Designing a minibinder for ribosomal protein bS6

A methionine sits on a strand of the bacterial small ribosomal subunit protein bS6, offering a flexible, nonpolar side chain to a binder. Here it faces a helical minibinder of 93 residues.

Target sequence: MNTYELMLIINPQLTDAEVAEAVEKAKKVLTDEKGEVLAEDRLGRKKFSHAVNKNRDGYYVYMKVKATPESVKVINHALKLQETVLRALMMKATVEPVAVKKP

Starting binder: DSFLLKLQREFGEDMEDVLAIFSIQKEEYYEMEEKYDLDDDKNVKKLYKRMRKKVEKYAKSKKVKKFHLNWLKSLGKNMSPSQFKDFIKNLFQ

Folding the sequences together gives this model.
């Protein structure tokens, strides 16, 4: 079991109730694969002043997750299949591999 | 110590592009792992080059492009091919 960071971008046009449902569905994907949600932070709707590219808007959700390495591919695939999820990225919770200057 | 949260704060409106590029790199790793022996340093160097090409092709902003290219360059500079392959594997698996 490893610790992962998961960032979701959910369709910003959903209501708060629909967002909550989408998040619960995402958690079900994790628990169905025997994963555990350690922390959740709903960062909220992010709207950007450049109206030309409204596709940059989204409802951002961060989770810290405990999962087996073998399940990560399956989880990420299943999350990306959900119509309400615009982007899903699951990455191992590790900082820089070496002491190199970072932003 | 939350890498994705720090990136969200830093990149704001460009965060979707940051995540999209990581997703593309993840898919590139899986494809290479499936088709090639990544214990062979030549194939790891090929993986690195392919990942850089994907950043060049798909990053939508110069800021995101620079971030991802610098991130890959830093990894390649500070790791052997086998260390690079293991780091990328563990990051996405």
């Amino acid at each position: 079991m490893n610790t992962y960071e998961l960032m979701l971008i959910i369709n910003p046009q959903l209501t708060d109730a629909e967002v909550a449902e989408a998040v619960e569905k995402a958690k079900k994907v994790l628990t169905d694969e025997k994963g555990e949600v350690l922390a959740e932070d709903r960062l909220g709707r992010k709207k950007f002043s450049h109206a030309v590219n409204k596709n940059r808007d989204g409802y951002y959700v961060y989770m810290k997750v405990k999962a087996t390495p073998e399940s990560v591919k399956v989880i990420n695939h299943a999350l990306k299949l959900q119509e309400t999820v615009l982007r899903a990225l699951m990455m191992k919770a590790t900082v820089e591999p070496v002491a190199v200057k970072k932003p | 110590d939350s890498f994705l949260l720090k990136l969200q704060r830093e990149f704001g409106e460009d965060m979707e592009d940051v995540l999209a590029i990581f997703s593309i790199q993840k898919e590139e790793y899986y494809e290479m792992e499936e088709k090639y022996d990544l214990d062979d340093d030549k194939n790891v160097k090929k993986l690195y080059k392919r990942m850089r090409k994907k950043v060049e092709k798909y990053a939508k902003s110069k800021k995101v492009k620079k971030f991802h290219l610098n991130w890959l360059k830093s990894l390649g500079k500070n790791m052997s091919p086998s260390q690079f392959k293991d780091f990328i594997k563990n990051l996405f698996q």

Every structure and every effect on binding below is a computer's judgment of the interface, and none is measured. Mutations are always in the binder, and each variant is built on the current lead, initially the starting design.

The first variant combines L5Q, N78L and N90D. Binder L5, in helix 1, rests against target L43 and Y62, while both asparagines only graze the target. Should these mutations be adopted, the target is predicted to be held far more weakly. No reliable binding arrangement emerges. A polar glutamine may suit the nonpolar patch poorly, but its effect is not isolated.

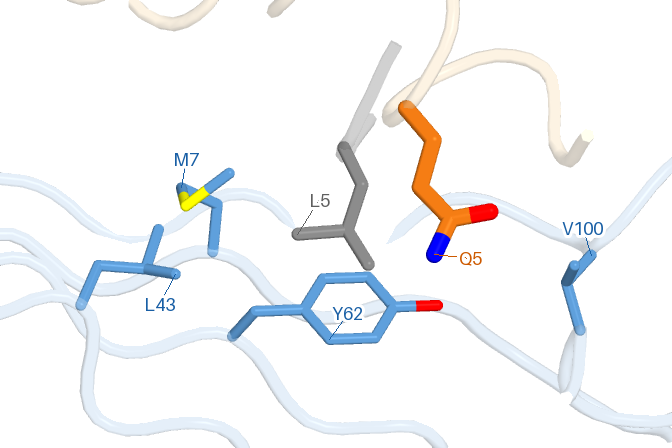
L5Q near target M7, L43 and Y62, with the old side chain gray, the new one orange and target residues blue. Each close-up shows one of several predicted models, with close polar atoms joined by dashes; a bond that most other predictions lack is treated as absent in the text.

F92L changes a helix 5 ring that lies against target M91, the methionine introduced above. Against the current lead, this variant loses on predicted affinity. Leucine scarcely reaches M91, and binder Q93 loses its backbone hydrogen bond to target Y4. The larger ring probably fills this space better.

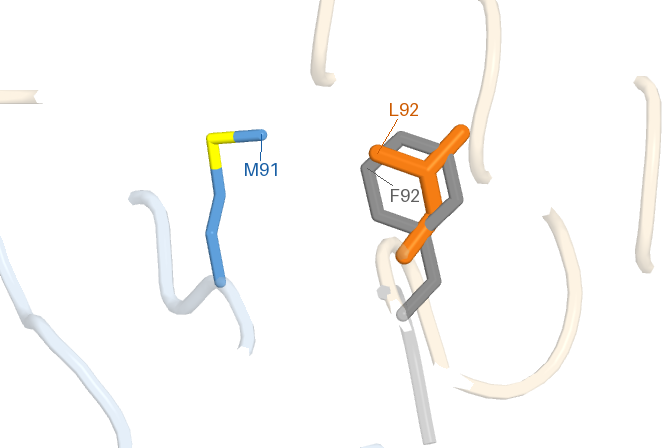
F92L beside target M91.

L91A alters the neighboring residue, which also touches target M91 and shares a backbone hydrogen bond with target K92. In the model, it appears to enhance binding greatly, and it becomes the current lead. Alanine keeps that bond and meets target V95. Elsewhere, binder Q8 gains target K46, while binder E13 trades target F48 for K47 and a backbone bond with S49. A smaller side chain may let the whole binder settle differently.

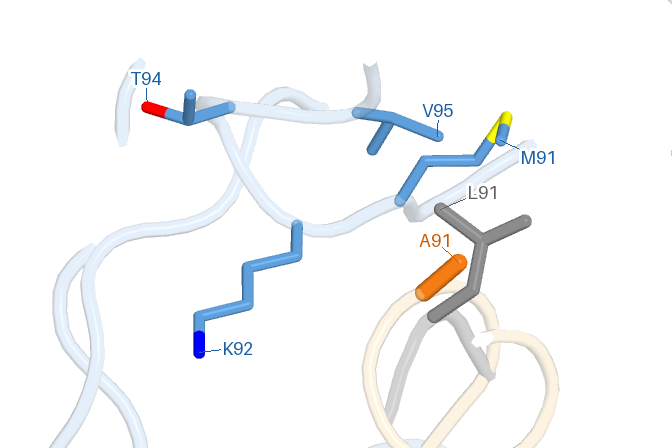
L91A with target M91, K92, T94 and V95.

F3Y adds a hydroxyl to a helix 1 residue that touches target M91 and V95 and bonds through its backbone to E5. After this mutation, predicted affinity is about the same, and the lead stands. Tyrosine keeps the bond but contacts target P97 instead, apparently an even trade.

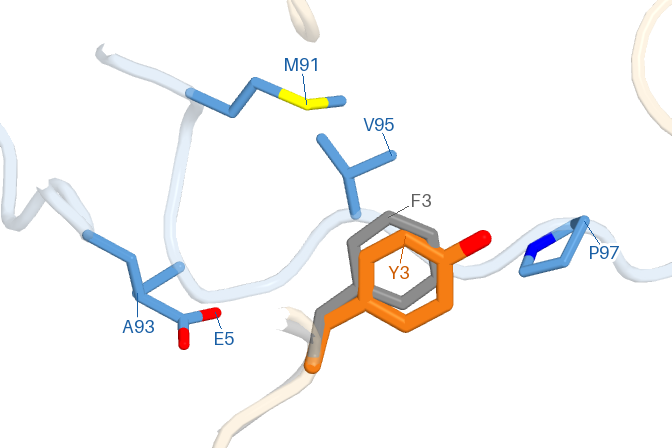
F3Y with target E5, M91, V95 and P97.

D1S changes the binder's first residue, which only brushes target E5, K64 and A93. Should it be adopted, the target is expected to be held far more weakly. The model cannot place the binder with confidence, a result that such faint contacts do not explain.

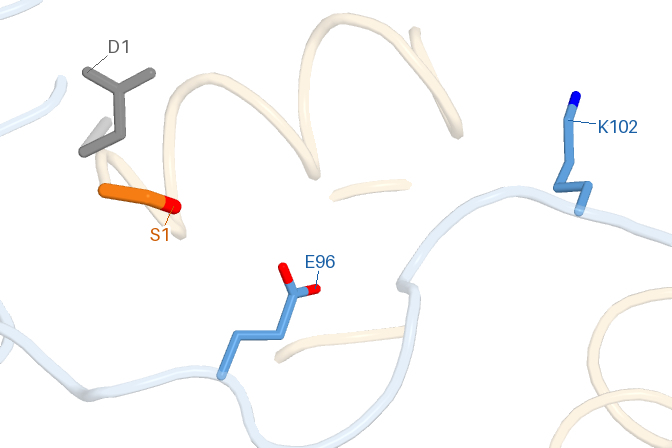
D1S with target E96 and K102.

Next come F3G, E13I and A91L. Binder F3 touches target M91 and V95, loop residue E13 meets target K47 and S49, and A91 contacts target K92 and V95. Against the current lead, this variant loses heavily on computed affinity. No dependable complex forms. Undoing the helpful alanine is a plausible cause, though the other mutations may contribute.

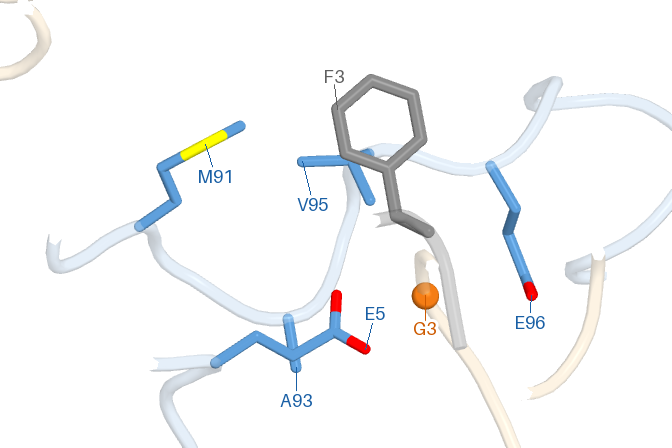
F3G with target E5, M91, A93 and V95.

E27D, M79L and N90Q are modeled together. Binder E27, in helix 2, forms a salt bridge with target K80, M79 grazes target V98, and N90 hydrogen-bonds to target K92. The set is predicted to impair binding. D27 and L79 make no lasting contact, Q90 hardly reaches K92, and binder E13 loses its bond to target S49. Aspartate may be too short to preserve the bridge, although the blame cannot be apportioned.

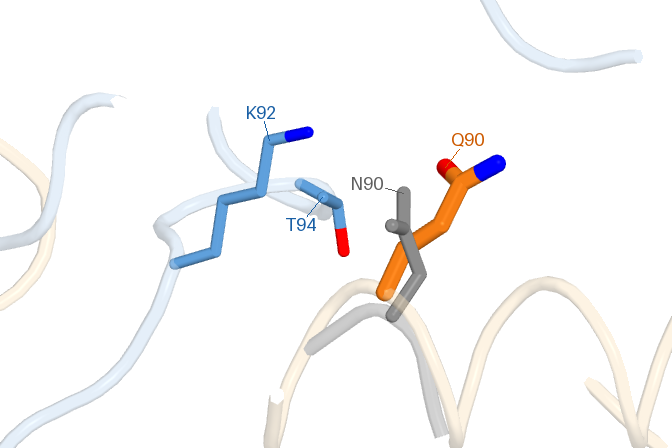
N90Q with target K92 and T94.

Consider now K26Q, Y30W and N90D. In helix 2, K26 contacts target N76, L89 and the M90 backbone, and Y30 leans on target K73. N90, in helix 5, bonds to target K92. After these mutations, predicted affinity is higher, and all three join the current lead. Q26 keeps only the M90 bond, W30 spreads across target V72, K73, N76 and H77, and D90 forms a salt bridge with K92. Binder S23 and E27 gain hydrogen bonds to target K80 and H77, respectively. Charge pairing, broader packing and removing a lysine near a lysine-bearing helix could each help.

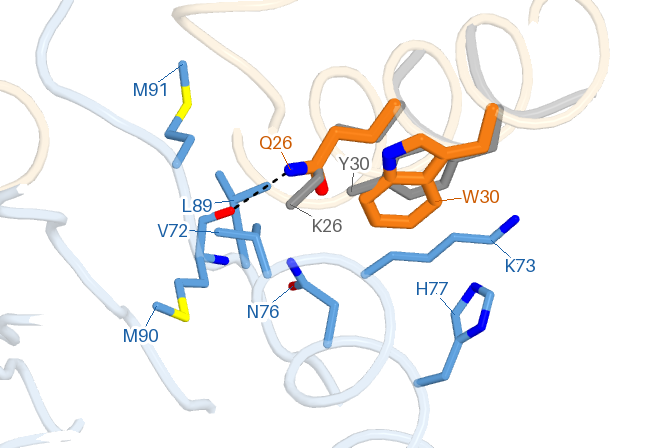
K26Q and Y30W with target V72, K73, N76, H77 and M90.

F3Y returns on this lead, where binder F3 touches target M91 and A93. Should it be adopted, the target is predicted to be held about equally tightly, so phenylalanine stays. Tyrosine lies against target A93 and T94 and retains the backbone bond to E5, suggesting that either ring serves.

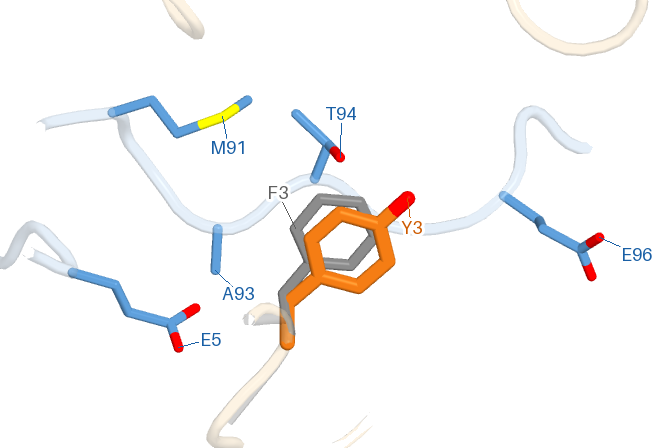
F3Y with target E5, M91, A93 and T94.

Another variant joins F3Y with K6R and A20K. Binder F3 starts as before, K6 has no stable partner, and A20 touches target R87. Against the current lead, it roughly ties on predicted affinity and is set aside. Y3 touches target E96, R6 forms a salt bridge with it, and K20 remains against R87. An added bridge may earn little if water competes for the charges.

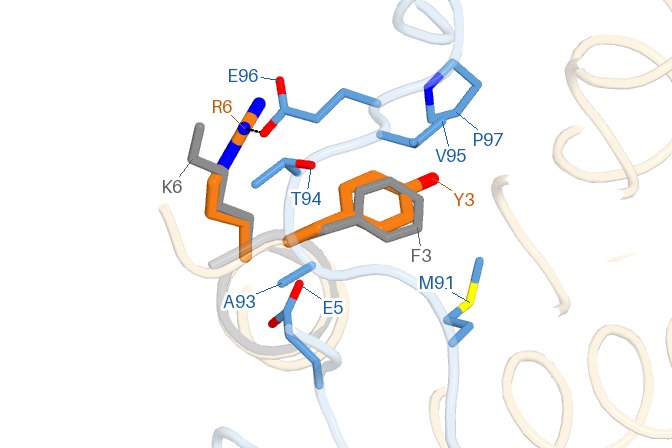
F3Y and K6R with target E5, M91, A93 and E96.

D14H, M15W and L19M all fall in helix 2. D14 hydrogen-bonds to target S49, M15 touches target Y60, and L19 covers target M7, I9 and L89. As modeled, they appear to leave binding essentially unaffected, and the lead is retained. H14 touches S49 without the bond, W15 adds target M7, and M19 adds target R87 and A88. Binder E16 loses some contacts, perhaps offsetting those gains.

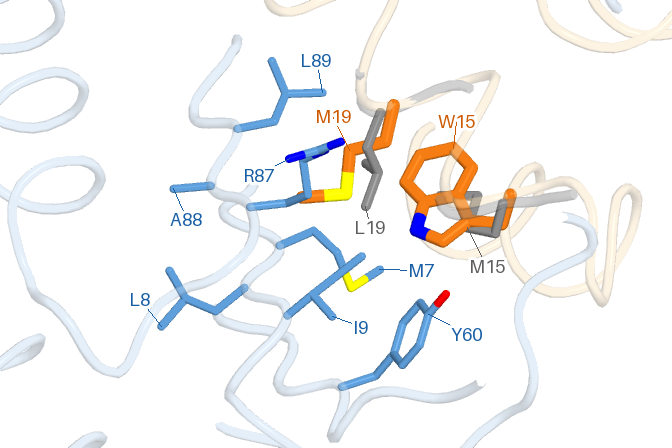
L19M and M15W with target M7, I9, Y60, R87 and L89.

L4F, E13D and E16D follow. Binder L4 lies on target E5, M7, Y62 and L89, and E13 on target K47 and S49. E16 touches target I9, F48 and V52 and forms a salt bridge with R87. After these mutations, computed affinity is much the same, and none is kept. F4 adds target L6 and M91, D13 preserves the backbone bond to S49, and D16 keeps the bridge but loses I9 and V52. Gains and losses may cancel.

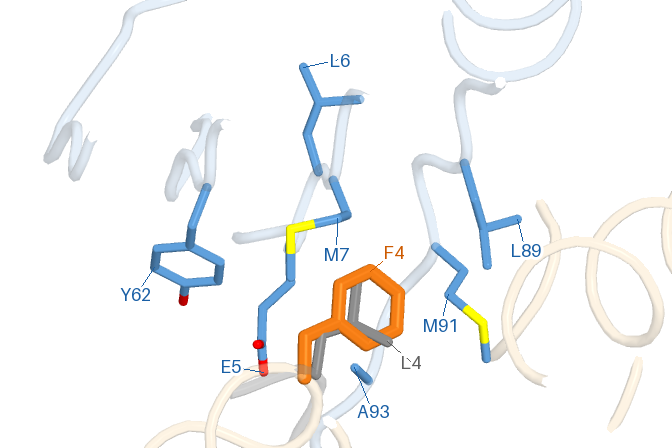
L4F with target E5, L6, M7, Y62, L89 and M91.

A20K now appears alone, replacing the helix 2 alanine beside target R87. Should it be adopted, the target is expected to be held about as tightly, so alanine remains. Lysine still touches R87, and its flexibility probably keeps the like charges apart.

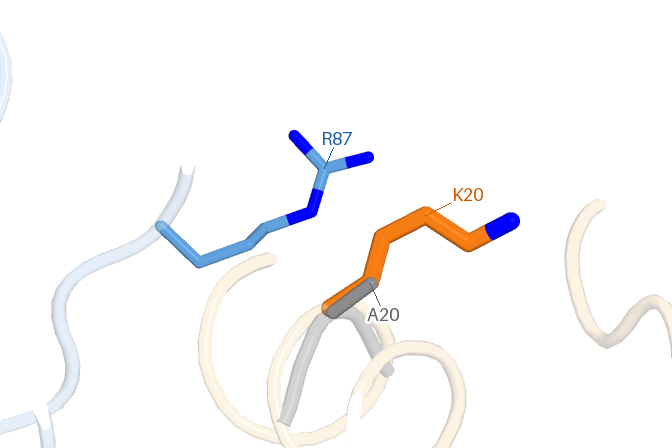
A20K beside target R87.

A20K is then combined with W30Y and W71Q. Binder A20 touches target R87, W30 spans the target helix, and W71, in helix 4, meets target P97. Against the current lead, this variant is about level on predicted affinity and is not carried forward. K20 keeps R87, Y30 touches only target K73, and Q71 meets target V95. This cautions against crediting tryptophan alone for the earlier gain.

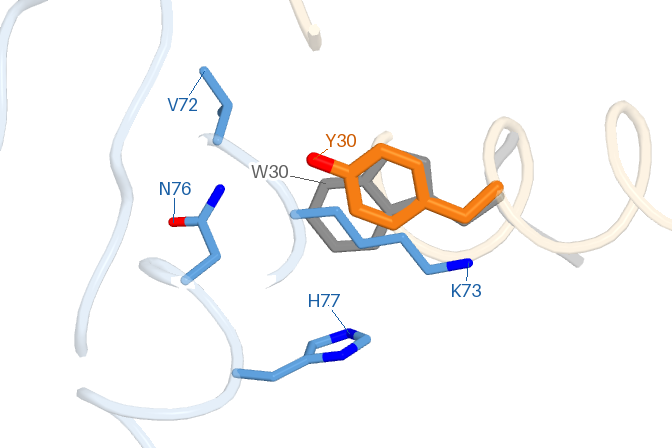
W30Y with target V72, K73, N76 and H77.

D1W, E27T and F87V are modeled next. Binder D1 skims the target near K64, E27 engages target H77 and K80, and F87, in helix 5, rests on target T94. Together they are predicted to impair binding severely. W1 only grazes target A93, T27 scarcely reaches K80, and V87 has no steady partner. Shortening E27 and replacing D1 have each accompanied losses before, so either may matter, as may the missing ring.

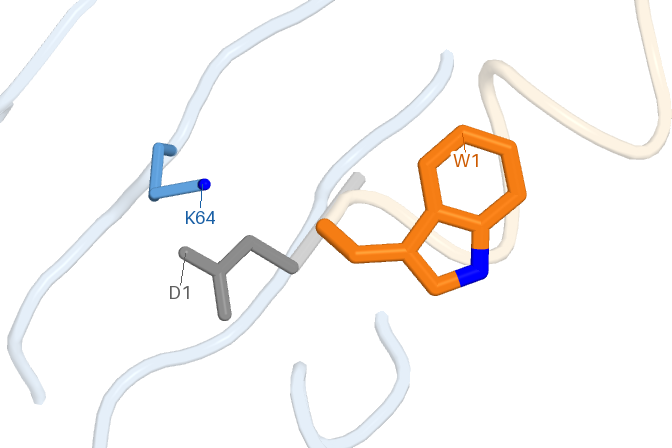
D1W with target K64.

E16V replaces the helix 2 glutamate that pairs with target R87 and touches I9, F48 and V52. After this mutation, predicted affinity is about the same, and the lead holds. Valine retains I9, F48, R87 and a backbone bond to target Y60. The salt bridge seems dispensable, though new hydrogen bonds from binder S2 may compensate.

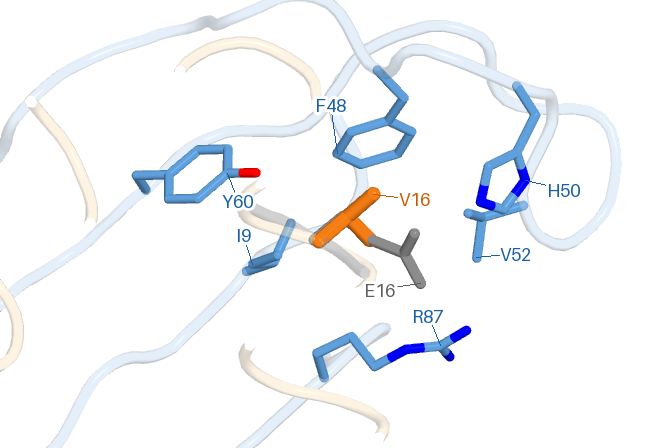
E16V with target I9, F48, V52, Y60 and R87.

The best design overall carries K26Q, Y30W, N90D and L91A. It has a confidently modeled interface and is predicted to bind far better than the start.

Final binder: DSFLLKLQREFGEDMEDVLAIFSIQQEEYWEMEEKYDLDDDKNVKKLYKRMRKKVEKYAKSKKVKKFHLNWLKSLGKNMSPSQFKDFIKDAFQ

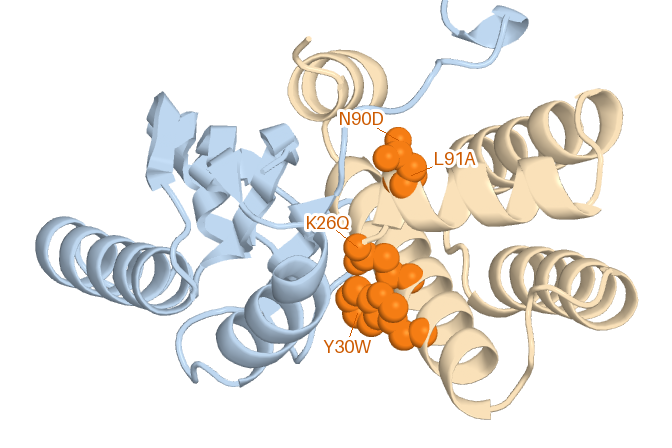
The final complex, with the target pale blue, the binder pale orange and side chains that differ from the start as orange spheres.

The predictions favor nonpolar side chains over the target's strands: binder L4, L5, M15, L19, F22 and F92 cover target M7, I9, L43, Y60, Y62, L89 and M91. The clearest preferences are for a small residue at binder position 91, phenylalanine at 92 and, for unclear reasons, aspartate at 1. Grouped mutations give less direct support to a long acidic side chain at 27, facing target K80, and to Q26, W30 and D90 together.

Binder positions 16 and 20 tolerate different chemistry, and position 3 accepts either ring tested. The predictions argue against restoring leucine at 91, shrinking 92 or replacing D1 and, more tentatively, against making position 5 polar or shortening 27. Extra bulk or another salt bridge need not improve predicted binding.